Student: A tyrosine stands out on one target helix, amid many acidic residues. What does the binder make of it? The target is the putative catalytic core domain-containing MazG NTP pyrophosphohydrolase from Rothia.

Target sequence: MLKNDDYVYDMRDDDYYPPHLVQKVADELRKFDELLEAGERDPQKIQARADEVTKNINTLADEFDEEDSEIETVARESIAETFYLILKEYGLEEDFDIEELIAERDW

Starting minibinder, 76 residues: SLPKKLRGRAEREKRLLAKLKRLHAEAQRIAAANPTASNKADVKFLRGMVIRVGGDYPEHTAEYRAEERRSGARNQ

Computed backbone of the complex, before any changes:
Amino acid sequence: MLKNDDYVYDMRDDDYYPPHLVQKVADELRKFDELLEAGERDPQKIQARADEVTKNINTLADEFDEEDSEIETVARESIAETFYLILKEYGLEEDFDIEELIAERDW
Amino acid sequence: SLPKKLRGRAEREKRLLAKLKRLHAEAQRIAAANPTASNKADVKFLRGMVIRVGGDYPEHTAEYRAEERRSGARNQ
Repeated sequence: MLKNDDYVYDMRDDDYYPPHLVQKVADELRKFDELLEAGERDPQKIQARADEVTKNINTLADEFDEEDSEIETVARESIAETFYLILKEYGLEEDFDIEELIAERDW
Repeated sequence: SLPKKLRGRAEREKRLLAKLKRLHAEAQRIAAANPTASNKADVKFLRGMVIRVGGDYPEHTAEYRAEERRSGARNQ
């Protein structure tokens, strides 16, 4: 599994984003990492977990807005990169297209 | 002055784009020296990031877009 600081590193490293909200995004992404660490390899179940995580991050966007922040280009790419790094950890980076994996995003 | 949410956005995006271009070039060198499927996947992923971030900064991605035009019918 990734270390806590490796989830959305570019958001965590940037004071534009409230740290407690960055941690909520990281916690959602950890749910994806946990599924793969547990050994799940059915593409449909992997996609379903990515959809769940992505939709939960969609709901966090309102919390960023309330604190004068936003899930925008830098955050979007940090989240996409985290998904890619998780897939790579388990040798799955060739099996999923990142844009399709997170297609449920509204960010 | 600009709203707080928009302050520094272009600078952060340009800094990200510059970082991604460097990472993409490094991934290309690694894959050229050792063309494993994993190394090729890194090149593809980083190229996608450059294209997505660079959509608003054509002067910083002109070489990627020129390459796309020369070969774009093949690559979609």

Tutor: That is the target's Y84, which hydrogen-bonds with binder A41 and D42 and lies against binder F45. All structures and binding outcomes here are computational estimates, and none has been measured.

Student: Each step mutates the parent sequence, the best binder so far. Would G54A hurt how it sticks?

Tutor: No, likely no real effect. Neither residue at this helix 2 position holds a target contact, though binder K4 loses touch with target D68. Glycine stays.

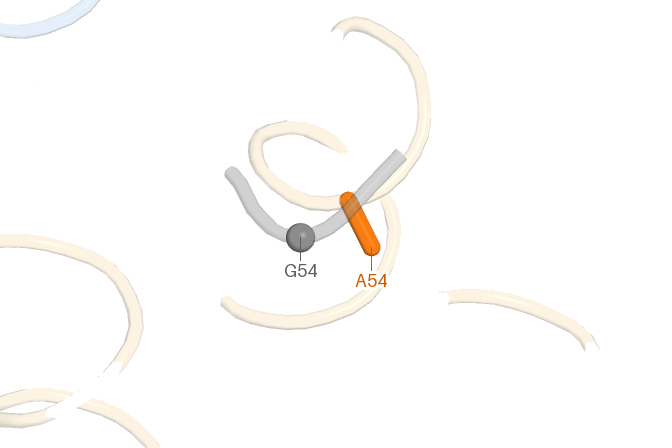
G54A, with no target residue near enough to draw; close-ups show old side chains in gray, new ones in orange and target residues in blue. Throughout, dashed lines are the polar contacts of just the one model drawn; only those that persist from model to model count as bonds in the text.

Student: What consequence does K4R have for binding?

Tutor: None is predicted. In helix 1, lysine rests against target D68, while arginine keeps the charge but only grazes it. Lysine stays.

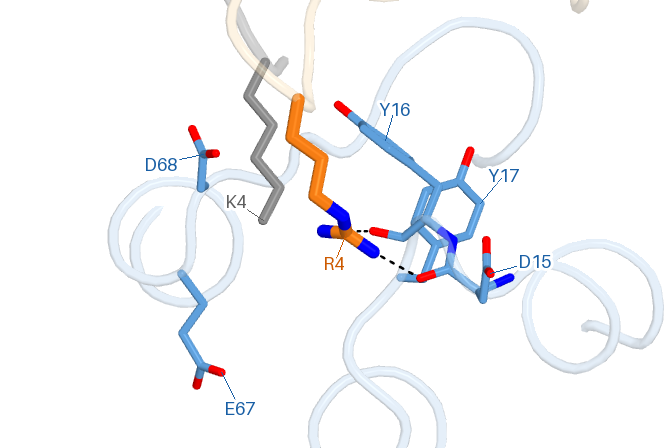
K4R, with target Y16, E67 and D68.

Student: Does R52K show enhanced affinity over the parent sequence?

Tutor: No, predicted affinity is diminished, so arginine stays. Both side chains reach from helix 2 to form salt bridges with target E77 and E99, and lysine even avoids the like charge of target R76. The contacts don't explain the loss.

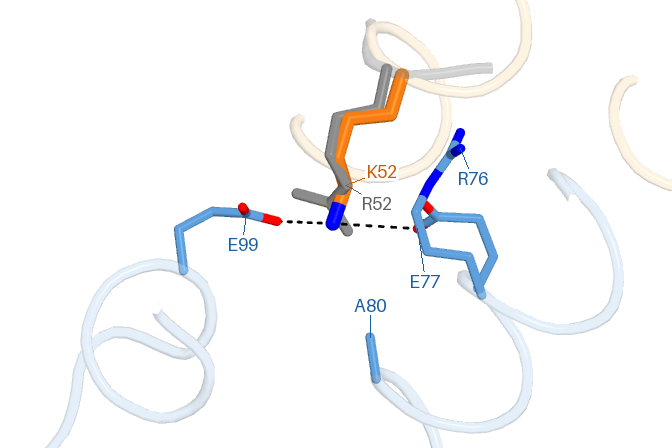
R52K, with target R76, E77 and E99.

Student: Where does M49Q land relative to the parent sequence?

Tutor: Above it in predicted binding, so it is carried forward. Methionine in helix 2 simply leans on target E77. Glutamine adds hydrogen bonds to that residue's side chain and backbone, and binder A41 now meets target E93. An amide that donates hydrogen bonds probably suits this acidic patch better.

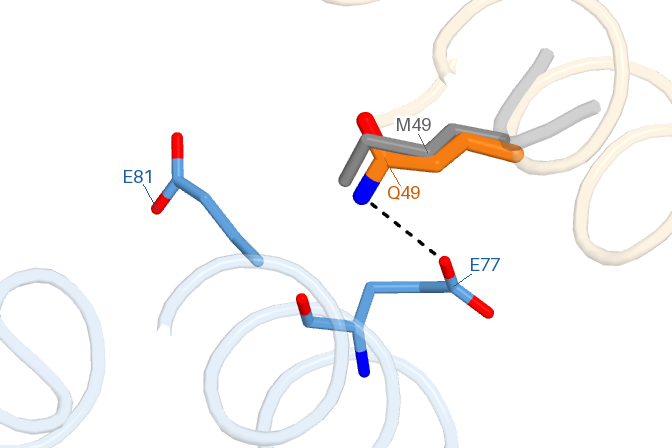
M49Q, with target E77 and E81.

Student: Would N34D hurt binding?

Tutor: No, little effect is expected. This binder loop position makes no lasting target contact, whether neutral or charged, and asparagine stays.

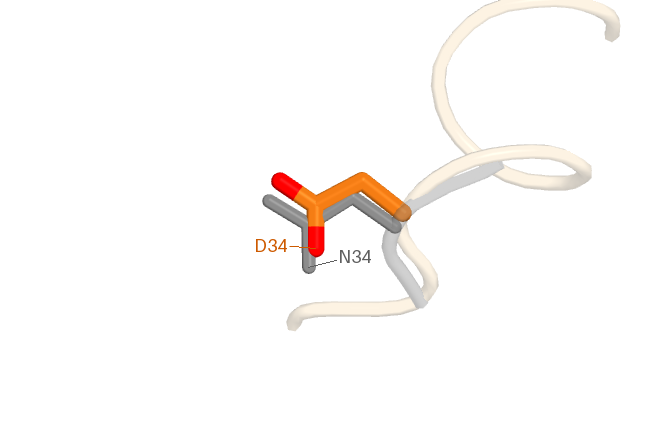
N34D, with no target residue close enough to show.

Student: What does K5Y do to binding?

Tutor: Predicted binding is unchanged, so lysine stays. In helix 1, it has a salt bridge to target D65, a backbone hydrogen bond to Y16 and contact with S69. Tyrosine loses these, but binder R12 picks up target Y17, E72 and V74, which may compensate.

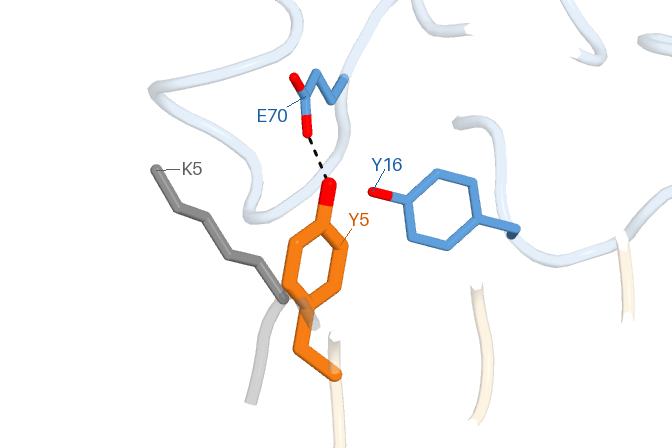
K5Y, with the old binder overlaid on the new pose beside target Y16 and E70.

Student: Does P58V enhance affinity?

Tutor: Yes, computed affinity is enhanced, and valine joins the parent sequence. Neither residue engages the target, but nearby binder D56 gains a hydrogen bond and packing with target T73, plus a salt bridge to R76. Meanwhile, binder R9 loses target E70, and binder A41 loses target E93. Proline disrupts helices, so replacing it may let helix 2 position D56 better.

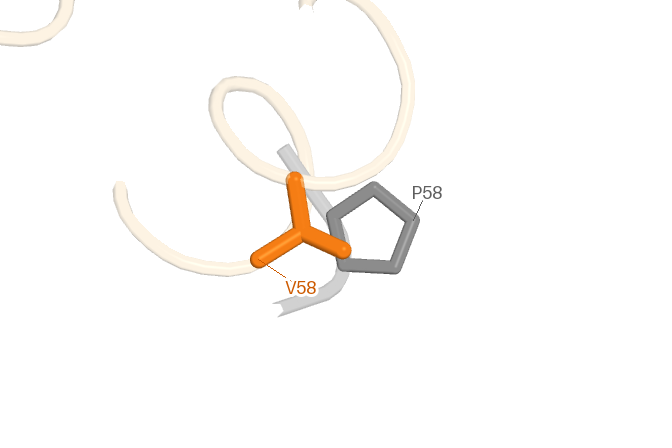
P58V, with the old binder overlaid on the new pose and no target residue in range.

Student: Where does A41M land?

Tutor: On par in the predictions, so alanine stays. Methionine keeps the backbone hydrogen bond from helix 2 to target Y84 and also reaches E93 and E94. Those charged loop residues may offer a greasy side chain little.

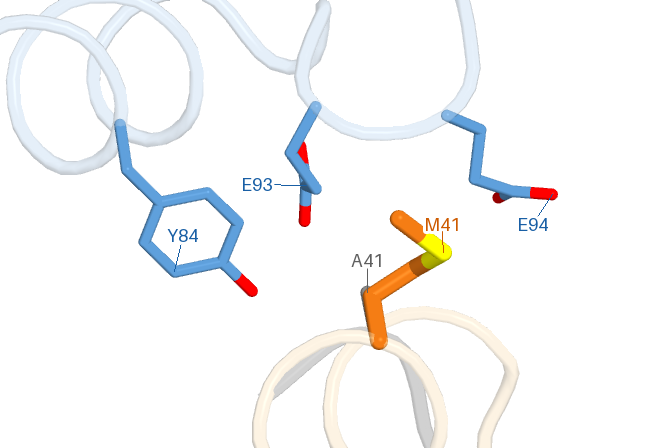
A41M, with target Y84, E93 and E94.

Student: Would Y64L weaken the binder's hold?

Tutor: No, it should make little difference. Neither the ring nor leucine has a stable target partner from this part of helix 2. Tyrosine stays.

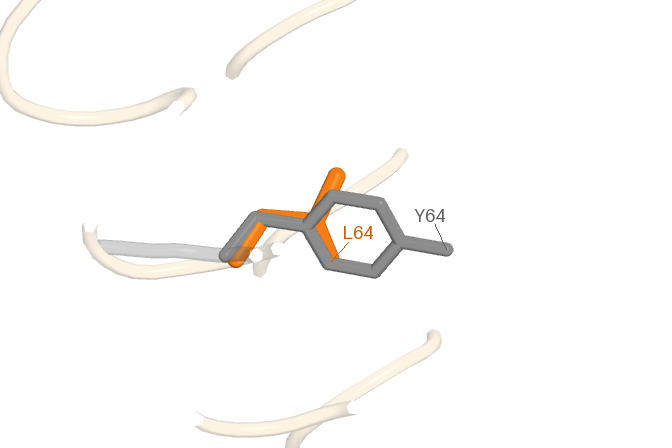
Y64L, with no target residue near enough to draw.

Student: What consequence does R52E have?

Tutor: Modelled binding is about the same, and arginine stays. Reversing the charge removes the salt bridges to target E77 and E99, leaving only glancing contact with R76 and E77. Relief from repulsion by target R76 might offset the loss.

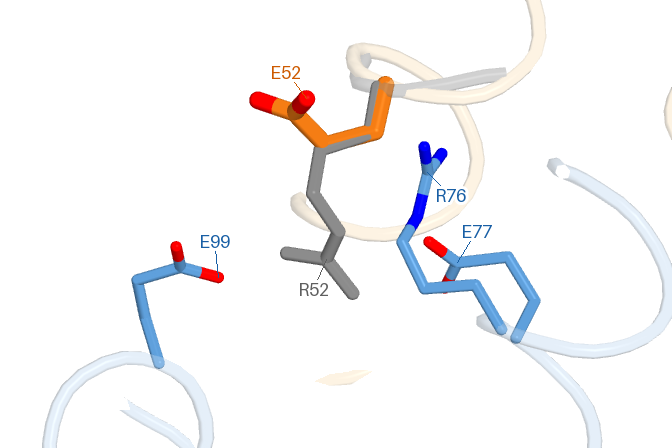
R52E, with target R76, E77 and E99.

Student: Does A37H improve affinity?

Tutor: No, predicted affinity is comparable. Histidine in helix 2 settles against target E94, which alanine only brushes, but that seems to add little. Alanine stays.

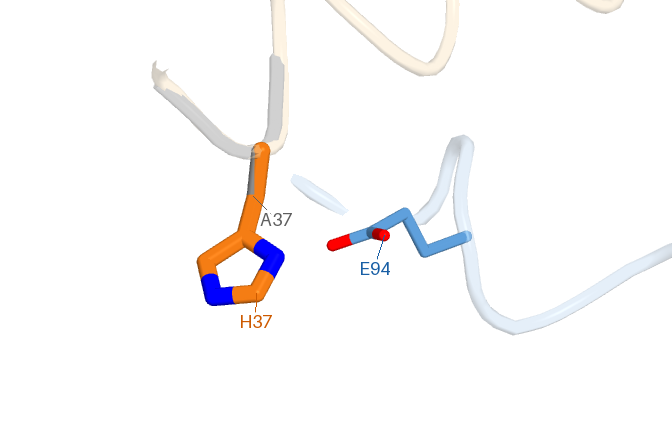
A37H, with target E94.

Student: Where does R52N fall against the parent sequence?

Tutor: Level with it, by prediction, so arginine remains. Asparagine trades the salt bridges for a hydrogen bond to target E99 and avoids repelling R76. The bridges look dispensable here, though why lysine fares worse in the earlier parent sequence remains unclear.

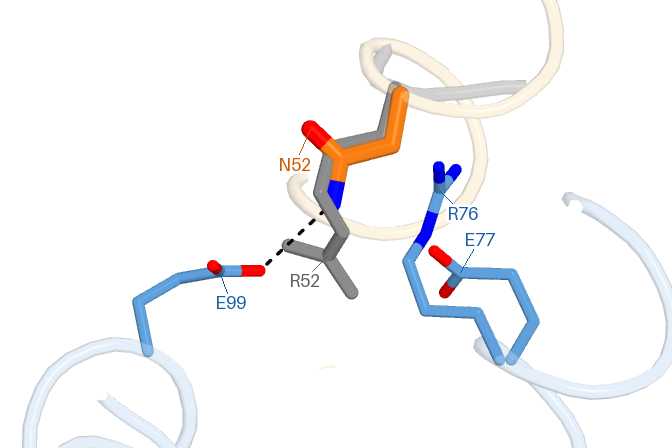
R52N, with target R76, E77 and E99.

Student: Would E13Q hurt how the binder sticks?

Tutor: Yes, it's predicted to hurt, so glutamate stays. Glutamine in helix 1 keeps the hydrogen bond and packing with target T73 and removes a like charge near E72. Binder R9 also gains target E70, and binder R12 gains target D14 and Y17. These favorable-looking changes leave the decline unexplained.

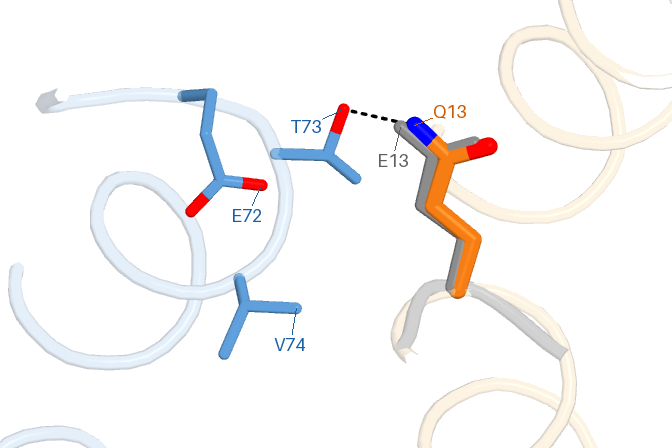
E13Q, with target E72, T73 and V74.

Student: What effect does L16F have?

Tutor: Essentially none on computed binding. Leucine in helix 1 sits against target V74 and E77. Phenylalanine keeps both and extends to D10, but leucine seems sufficient and stays.

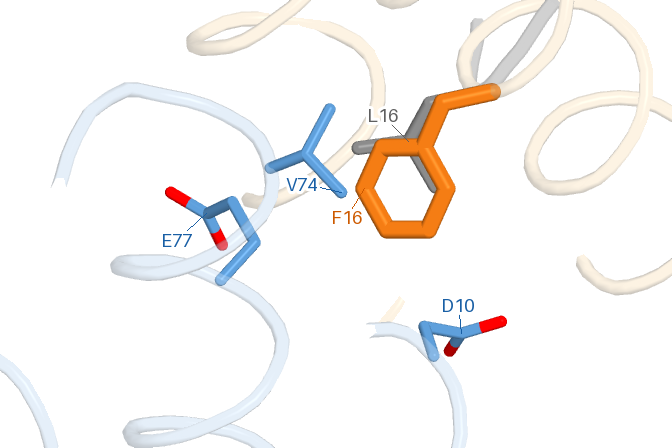
L16F, with target D10, V74 and E77.

Student: Does F45Y bind more tightly than the parent sequence?

Tutor: No, it is expected to bind comparably. Phenylalanine in helix 2 nestles among target A80, E81, Y84 and I98. Tyrosine keeps most of that packing and hydrogen-bonds to the backbone of A80 and E81, while binder Q49 also bonds to target E81. The new bonds may only repay the cost of shedding water. Phenylalanine stays.

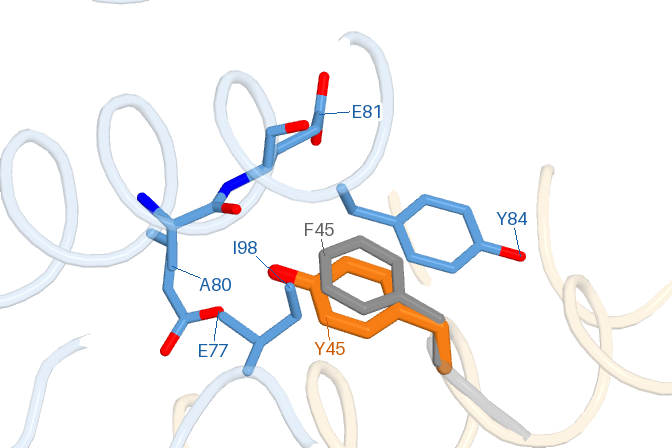
F45Y, with target A80, E81, Y84 and I98.

Student: Where does R12I land?

Tutor: Far below the parent sequence in predicted binding, so it is dropped. Arginine in helix 1 rests on target Y16, while isoleucine touches D14, Y17 and V74 as well. The added contacts don't explain the fall, but a flexible, positive side chain may suit these acidic surroundings better than a branched, nonpolar one.

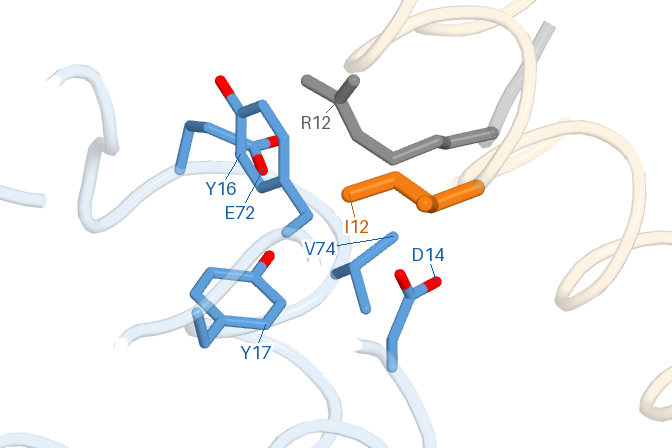
R12I, with target D14, Y16, Y17 and V74.

Student: Would G54A hurt in the current parent sequence?

Tutor: No, again no real effect is predicted. The added methyl group finds no steady partner on the target, and glycine stays.

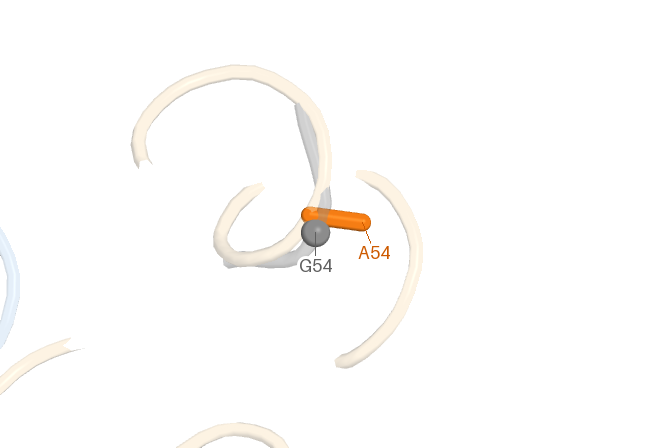
G54A, with no target residue within drawing distance.

Student: What consequence does L16Y have?

Tutor: Predicted binding is unchanged, and leucine stays. Like phenylalanine, tyrosine adds target D10 to the contacts with V74 and E77, again suggesting that extra bulk is tolerated without benefit.

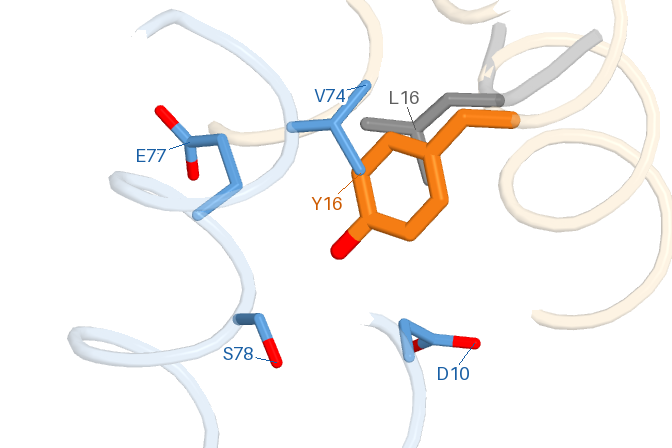
L16Y, with target D10, V74, E77 and S78.

Student: Which design is best overall?

Tutor: M49Q+P58V, which is predicted to bind far better than the start, with a confidently modelled interface.

Its sequence: SLPKKLRGRAEREKRLLAKLKRLHAEAQRIAAANPTASNKADVKFLRGQVIRVGGDYVEHTAEYRAEERRSGARNQ

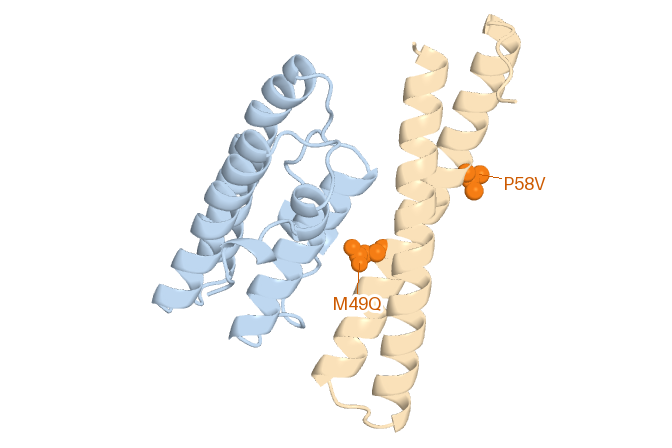
The final complex, with the target pale blue, the binder pale orange and the M49Q+P58V side chains as orange spheres.

Student: So what does this target want from a binder?

Tutor: The predictions favor nonpolar packing surrounded by polar partners. On binder helix 2, that means an aromatic ring at 45 against target Y84 and I98, glutamine at 49 bonding to target E77, and valine at 53 against target T73 and E77. Binder aspartates 42 and 56 pair with target K88 and R76, though they and V53 are never varied. Valine is favored over proline at 58, probably indirectly.

On helix 1, the predictions favor arginine at 12 beside target Y16, glutamate at 13 bonding to target T73, and leucine or an aromatic ring at 16 over target V74. They argue against isoleucine at binder position 12 above all, and against glutamine at 13 and lysine at 52, although 52 tolerates glutamate or asparagine. Enlarging binder residues 16, 37 or 41 adds contacts without a predicted gain.